A binder for this site has two chemical problems to solve: satisfying the backbone hydrogen bonds along an exposed strand edge, and covering nearby loops where greasy side chains sit among arginines. The target is the RNA polymerase alpha subunit from Bdelloidea, possibly just one domain of it, and the binder is an 88-residue miniprotein. Nothing here is measured: the structures are predictions, and every effect on binding is a computational judgment of them.

Target sequence: MIRGGMVGLATPRIVHGCTTRNESNGSVYVRILYEPIRGQEGDIHERRVEFQLAKGRQTHIEEEEFDMGSYQIREAIRTVEVTRANGQIQEINAPFDNVNAIELDWLFIIEDRNIRSLERSSR

Starting binder: GEYAIKIGETLKVPMEVNGKDYTLYIRRESKTTLIALFANKDKIVILEISLDGLSYKIKAHPYEGIPDIVKAVRKFLDKNLKEILKNN

Predicted complex (target, then binder):
């Protein structure tokens, strides 16, 4: 784990894994979009994770890695997208509110009219 | 030696990559882990280095220009890692 202020510099604001919790009044469809990565052969790697999330439930999304040969990239979450039962689509994008360091399990709360980037998850 | 570091210590090395000046900070986190931080005034790149004897693996975050930075760090480690790890 990288701690902020190692040499007096601000830590990057990055989320590698998260927990989404549905505190809205209905079921939602969630898409987690990762930062695109250009692979060794110039191909663009675009990972996403999608799932239905019932009212009152939560889902944990683990960190993912992408192999570059001489190193591994720890993939970063770029977008949390929510589609509501009425078809309305809402999203929030990195850098996320309240994220001030590299985070391995960040809590996003889905409410009726917004998506909150809140705090480290204590699942 | 000049590059030997104990656990918890940080080595500071000026380094140029693609015509840009950076400072490489290497902190020894444990017997098997180094943290490398490539920084200038506007940018910080963090690399996690896992050690197995004098062999190593690098993990990075998705930063712009990361391949050239990794190449520079690997060149430095290939030359200096034995000295860096000298203090057991």
């Amino acid at each position: 784990m990288i701690r902020g202020g190692m040499v007096g510099l601000a830590t990057p604001r990055i989320v590698h894994g998260c927990t989404t919790r549905n505190e809205s009044n209905g079921s939602v469809y969630v898409r987690i979009l990762y930062e695109p990565i250009r692979g060794q052969e110039g191909d663009i790697h675009e990972r996403r994770v999608e799932f239905q999330l019932a009212k009152g439930r939560q889902t944990h999304i683990e960190e993912e890695e992408f192999d570059m040969g001489s190193y591994q990239i720890r993939e970063a979450i770029r977008t949390v997208e929510v589609t509501r039962a009425n078809g309305q689509i809402q999203e929030i994008n990195a850098p996320f509110d309240n994220v001030n360091a590299i985070e391995l399990d960040w809590l996003f709360i889905i409410e009726d009219r917004n998506i909150r980037s809140l705090e480290r998850s204590s699942r | 030696g000049e590059y030997a570091i104990k656990i918890g210590e940080t080595l500071k090395v000026p380094m140029e990559v693609n015509g840009k000046d950076y400072t490489l900070y290497i902190r020894r986190e444990s017997k098997t882990t180094l943290i490398a931080l490539f920084a200038n005034k506007d940018k910080i790149v963090i690399l996690e280095i896992s050690l197995d004897g004098l062999s190593y693996k690098i993990k990075a975050h998705p930063y712009e220009g990361i391949p050239d930075i990794v190449k520079a760090v690997r060149k430095f480690l290939d030359k200096n890692l034995k000295e860096i790890l000298k203090n057991n």

The starting design is our first reference, the best design so far, on which each round builds. Its fifth strand pairs with the target, Ile58 and Ala60 making backbone hydrogen bonds along target Gln72 and Arg74. Binder His61 nestles against target Ile14, His16, Arg74 and Ile102, while the binder's sheet meets the target's N-terminal loop. Both chains have an Arg74.

Round 1, Y25M+E48Q+A60Y+P67V, is predicted to be very harmful. In the reference, binder Tyr25 touches target Val7, Glu48 forms a salt bridge with target Arg74, and Ala60 and, faintly, Pro67 meet target Tyr71. The variant has no reliable pose, so lost charge pairing and crowding at position 60 are only suspects.

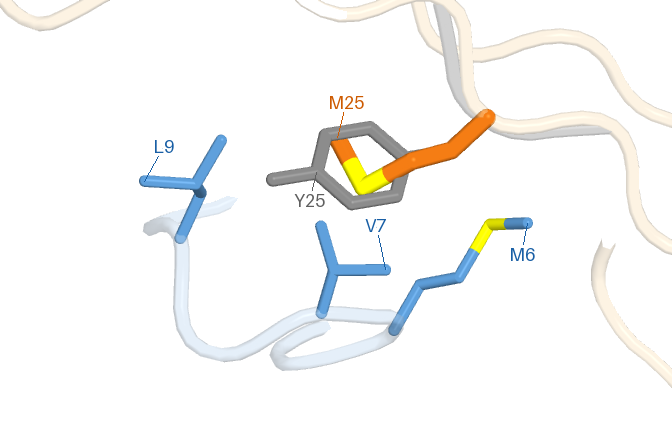
Y25M overlaid on the reference pose, with the old side chain in gray, the new one in orange, and target Met6, Val7 and Leu9 in blue. Throughout, dashed lines are the polar contacts of just the one model drawn; the text counts only contacts that most of the models share.

In round 2, H61Y is expected to hurt. Binder His61 hydrogen-bonds to target His16, and the larger tyrosine may not fit the same way in this setting, although the variant's placement is too uncertain to tell.

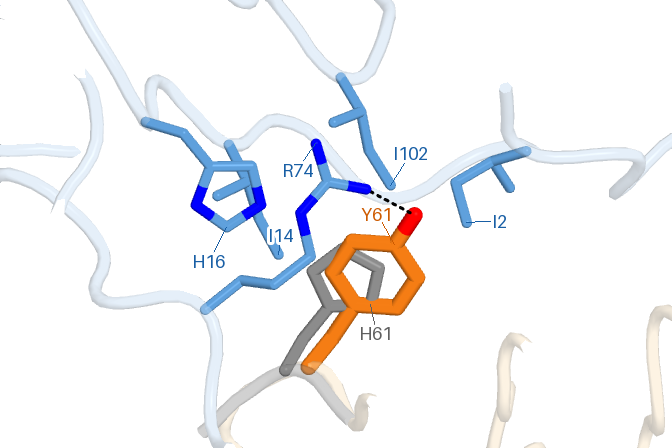
H61Y with target Ile2, Ile14, His16, Arg74 and Ile102.

Round 3 combines I46E+I58M+Y63I+V70K and is computed to be strongly unfavorable. Binder Ile46 had rested on target Ile2 and Pro12, Tyr63 on target Pro12 and Ile14, and Ile58 and Val70 on target Tyr71. Putting charges into these nonpolar contacts could be costly, but no dependable structure emerges to assign blame.

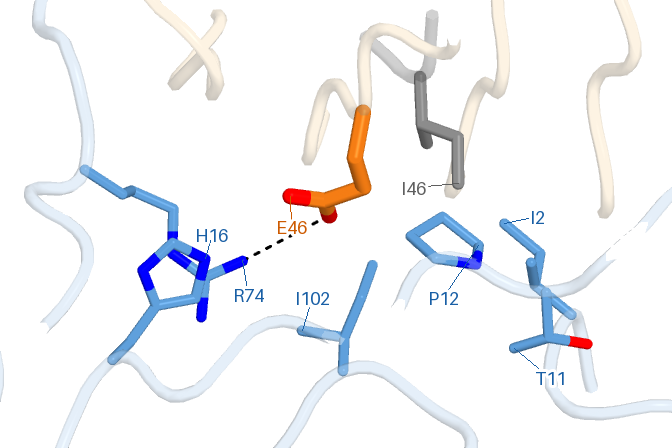
I46E with target Ile2, Thr11, Pro12, His16, Arg74 and Ile102.

With Y25H+I58T+A60L+R74Y, the round 4 variant is expected to be a much weaker binder. The mutations alter both strand-pairing residues beside target Tyr71, the ring against target Val7, and the arginine that bonds to the backbone of target Ser70. The complex cannot be modelled confidently, and the effects cannot be separated.

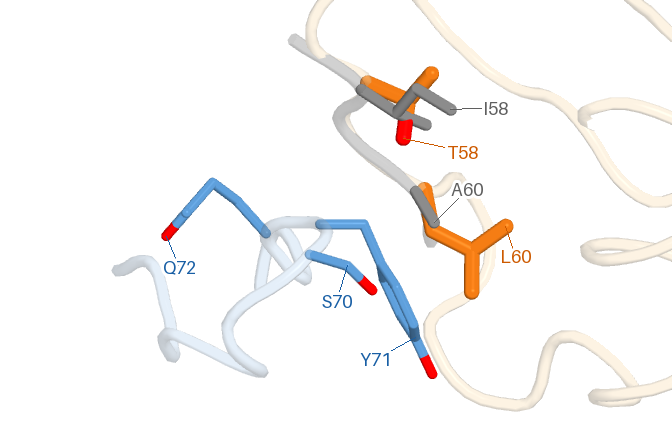
A60L and I58T with target Ser70, Tyr71 and Gln72.

Round 5 brings R27E, which is predicted to be helpful. On the binder's second strand, Arg27 lay against target Met6, whereas Glu27 lies against target Ile2. That loop also carries target Arg3, so an acid plausibly suits it better than another positive charge, though no salt bridge appears. This design becomes the reference.

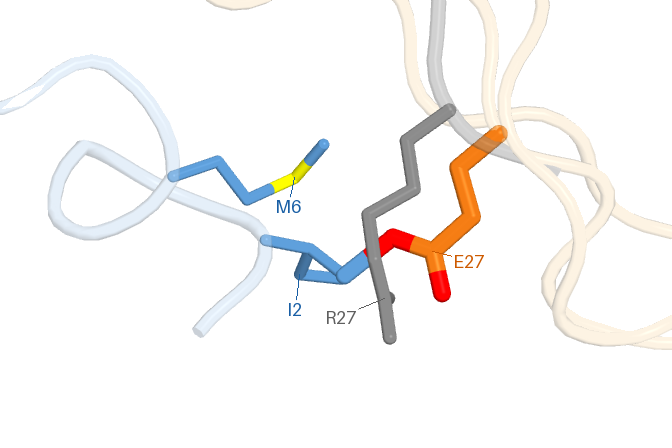
R27E with target Ile2 and Met6.

L37E, in round 6, is predicted to be harmless, with no clear gain. Leu37 on the binder's third strand now contacts target Ile2, while glutamate only grazes target Gly4. The leucine contact seems dispensable, but the mutation is not kept.

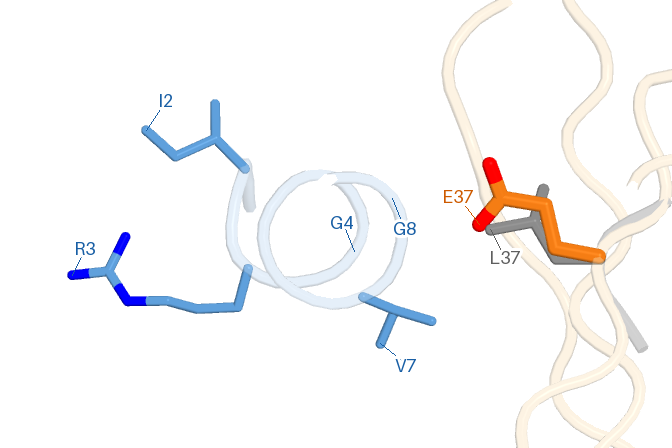
L37E with target Ile2, Arg3, Gly4, Val7 and Gly8.

Round 7 repeats H61Y, now alongside Glu27, and it is expected to hurt badly. Tyrosine touches target Pro12 and Ile14 but gives up histidine's contacts with target His16, Arg74 and Ile102, including the hydrogen bond. Binder Arg74 also stops leaning on target Ser70. In this pose, the bigger ring appears unable to settle into the pocket.

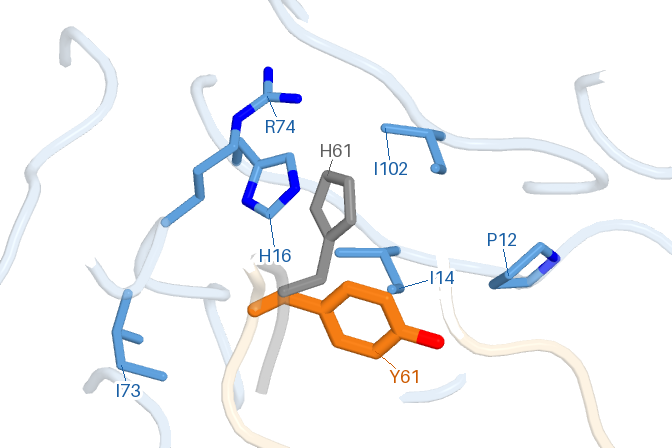
H61Y with target Pro12, Ile14, His16, Ile73, Arg74 and Ile102.

In round 8, L37W+N40W+I44W+A60W is computed to be highly unfavorable. Binder Leu37 and Ile44 had met the target's N-terminal loop, Asn40 had brushed target Leu9, and Ala60 had adjoined target Tyr71. So many tryptophans may overfill the interface, though there is no trustworthy pose to show it.

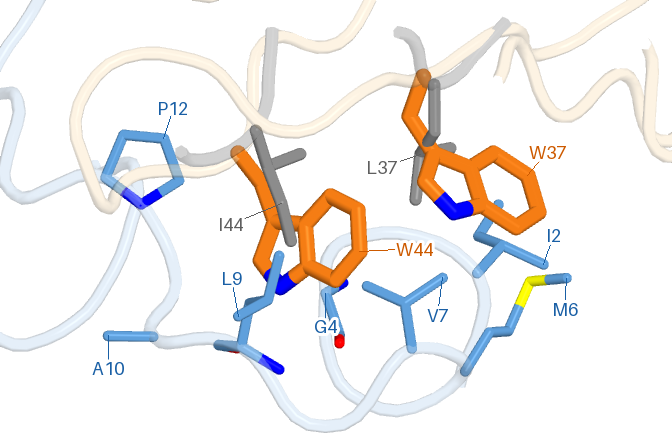
I44W and L37W overlaid on the reference pose, with target Ile2, Gly4, Met6, Val7, Leu9, Ala10 and Pro12.

The round 9 mutation, L51I, is computed to be neutral. Neither side chain at this spot on the binder's fourth strand makes lasting contact with the target, which probably explains the indifference. The reference stays.

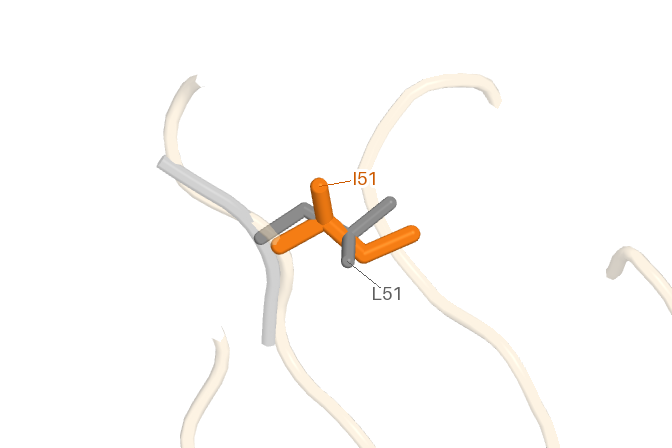
L51I, with no target residue near enough to draw.

Round 10 tests E48Q alone, and it is predicted to be harmful. Glutamine keeps glutamate's shape without its charge, and the salt bridge to target Arg74 fades to a glancing touch. New contacts from binder Thr10 to target Ile2 and binder Lys59 to target Gln72 apparently do not compensate.

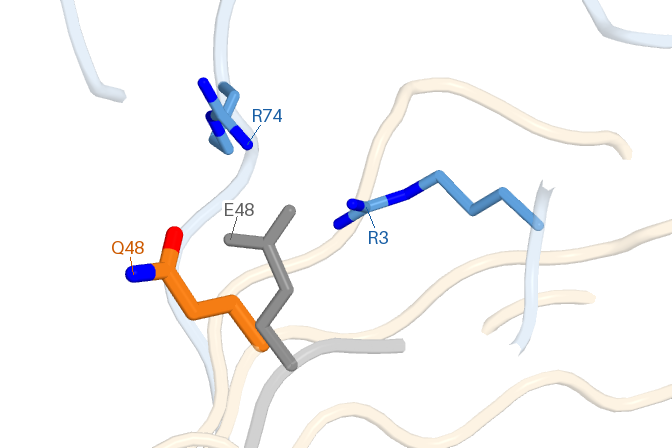
E48Q with target Arg3 and Arg74.

R74Y, in round 11, is expected to give a weaker binder. Tyrosine on the binder's first helix keeps both the packing against target Ser70 and the hydrogen bond to its backbone, and binder Glu29 even gains a salt bridge with target Arg3. The contacts do not explain this result.

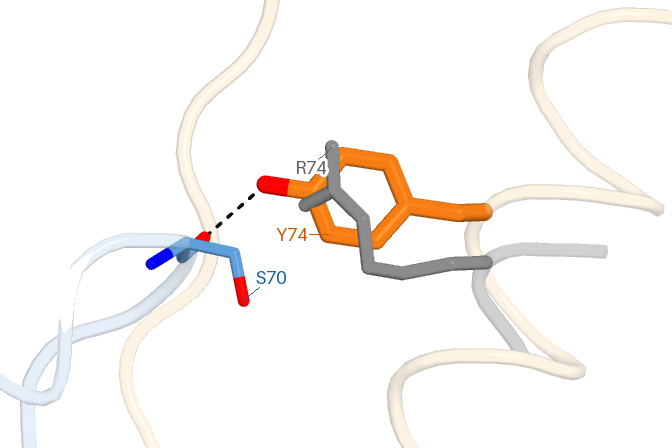
Binder mutation R74Y with target Ser70.

Round 12 combines A36G+L37E+L51I+H61Y and is computed to be strongly favorable. The binder shifts, and Tyr61 now reaches target Pro12, Ile14, His16, Arg74 and Ile102, hydrogen-bonding to that arginine. Binder Glu37 lies against target Met6 and Leu9, where leucine had met target Ile2. Binder Tyr25 and Lys43 pick up target Leu9 and Ile35 picks up target Met6, while the Glu48 salt bridge disappears.

Individually, L37E and L51I were neutral and H61Y was predicted to hurt. Binder Gly36 only skims target Met6, but its flexibility might let the sheet adjust so that tyrosine fits. Since A36G is never tested alone, the credit belongs to the combination. All four mutations join Glu27 in the new reference.

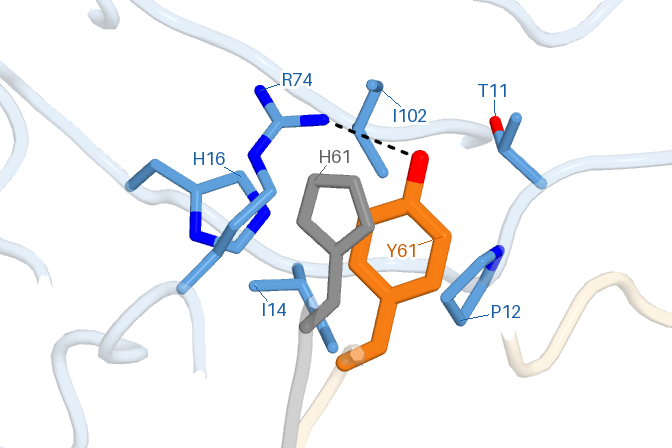
H61Y with target Thr11, Pro12, Ile14, His16, Arg74 and Ile102.

In round 13, E27R is expected to hurt severely. Binder Glu27 hardly reaches target Met6, but arginine puts a positive charge near target Arg3. The pose moves, separating binder Tyr25 and Glu37 from target Leu9 and binder Ile35 from target Met6. Together with round 5, this suggests that charge matters more than packing here.

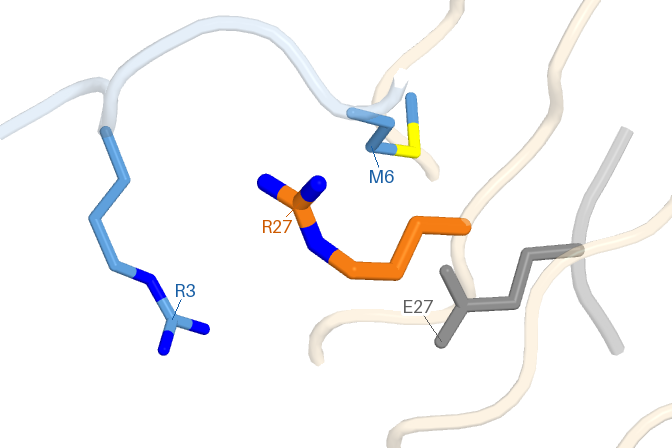
E27R with target Arg3 and Met6.

Round 14, E27R+E37Q+E48I+Y61K, is predicted to be very harmful. It removes three acids, including the one against target Met6 and Leu9, and swaps the pocket-filling ring for lysine. Repulsion from target Arg3 and Arg74 is a reasonable guess, but the variant finds no convincing placement.

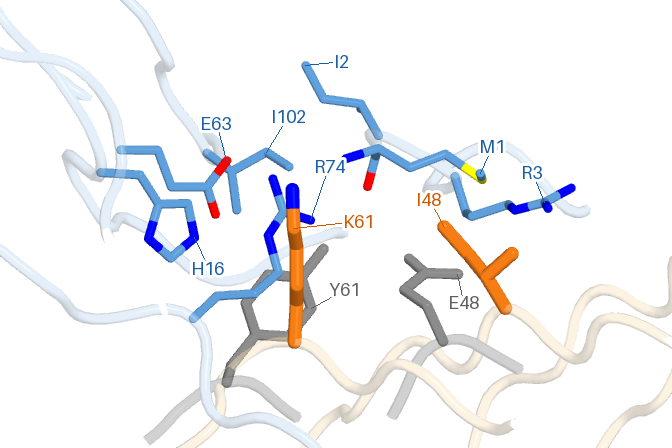
Y61K and E48I overlaid on the reference pose, with target Met1, Ile2, Arg3, His16, Glu63, Arg74 and Ile102.

Carrying E27R+G36A+S55K+Y61H, the round 15 variant is expected to be a far weaker binder. Binder His61 regains its bond to target His16 but lacks tyrosine's contact with target Pro12, and Arg27 rests on target Met6. Binder positions 36 and 55 make little or no contact either way. The Glu48 salt bridge returns, while binder Tyr25, Glu37 and Lys43 release target Leu9. This looks like a retreat toward the starting arrangement, and E27R alone could account for much of the loss.

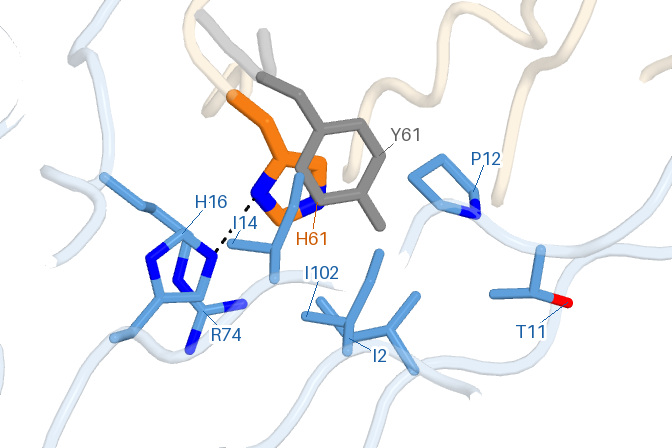
Y61H with target Ile2, Thr11, Pro12, Ile14, His16, Arg74 and Ile102.

In round 16, A60K is computed to be highly unfavorable. Binder Ala60 tucks against target Tyr71 while its backbone bonds to target Gln72 and Arg74. Lysine yields no reliable pose, probably because a long, charged side chain cannot fit without disturbing the paired strands.

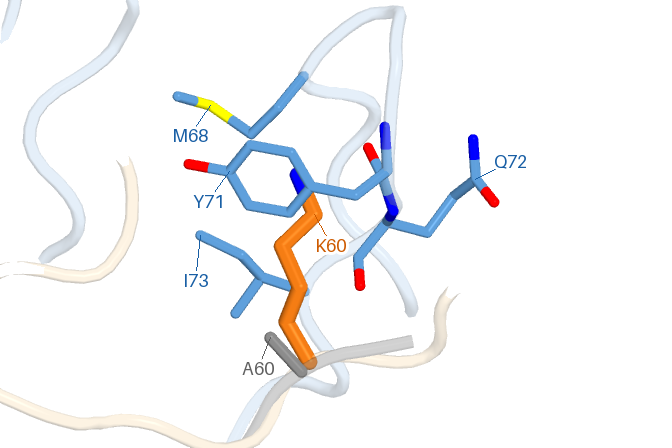
A60K overlaid on the reference pose, with target Met68, Tyr71, Gln72 and Ile73.

The best design overall comes from round 12 and carries R27E+A36G+L37E+L51I+H61Y. Its interface is confidently modelled, and it is expected to be a much stronger binder than the start.

Final binder: GEYAIKIGETLKVPMEVNGKDYTLYIERESKTTLIGEFANKDKIVILEISIDGLSYKIKAYPYEGIPDIVKAVRKFLDKNLKEILKNN

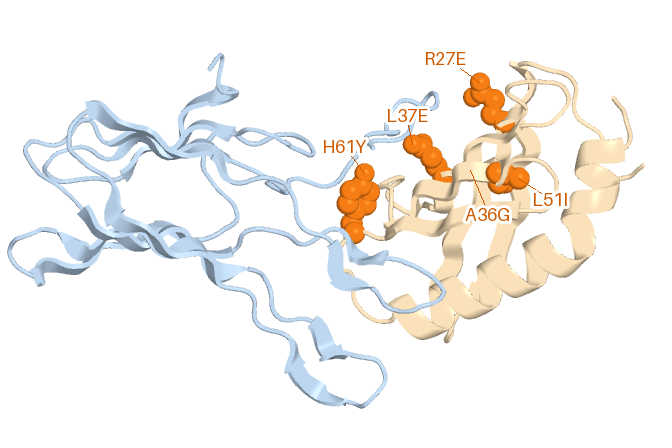
The whole final complex, with the target in pale blue, the binder in pale orange, and side chains that differ from the start as orange spheres.

Against this target, the predictions favor a binder that pairs backbones in two places: Ile58 and Ala60 along target Gln72 and Arg74, and Lys43 and Val45 with target Ala10. Nonpolar side chains at binder positions 58, 60, 66 and 70 surround target Tyr71, and binder Lys59 forms a salt bridge with target Glu65. Position 60 is best kept small, since every variant with a larger residue there fares far worse, although only lysine is tested alone.

The predictions also prefer glutamate over arginine at binder position 27, near target Arg3, and arginine over tyrosine at binder position 74. Other choices depend on the pose. In the earlier arrangement, binder His61 and the Glu48 salt bridge are worth keeping. Tyr61 is favored only in company with Gly36, Glu37 and Ile51, where it fills the pocket by target Ile14 and His16 as the sheet covers target Met6 and Leu9. The changes to avoid are bulk at the paired strand, positive charge near target Arg3 and, more tentatively, charges in the nonpolar patch around target Tyr71.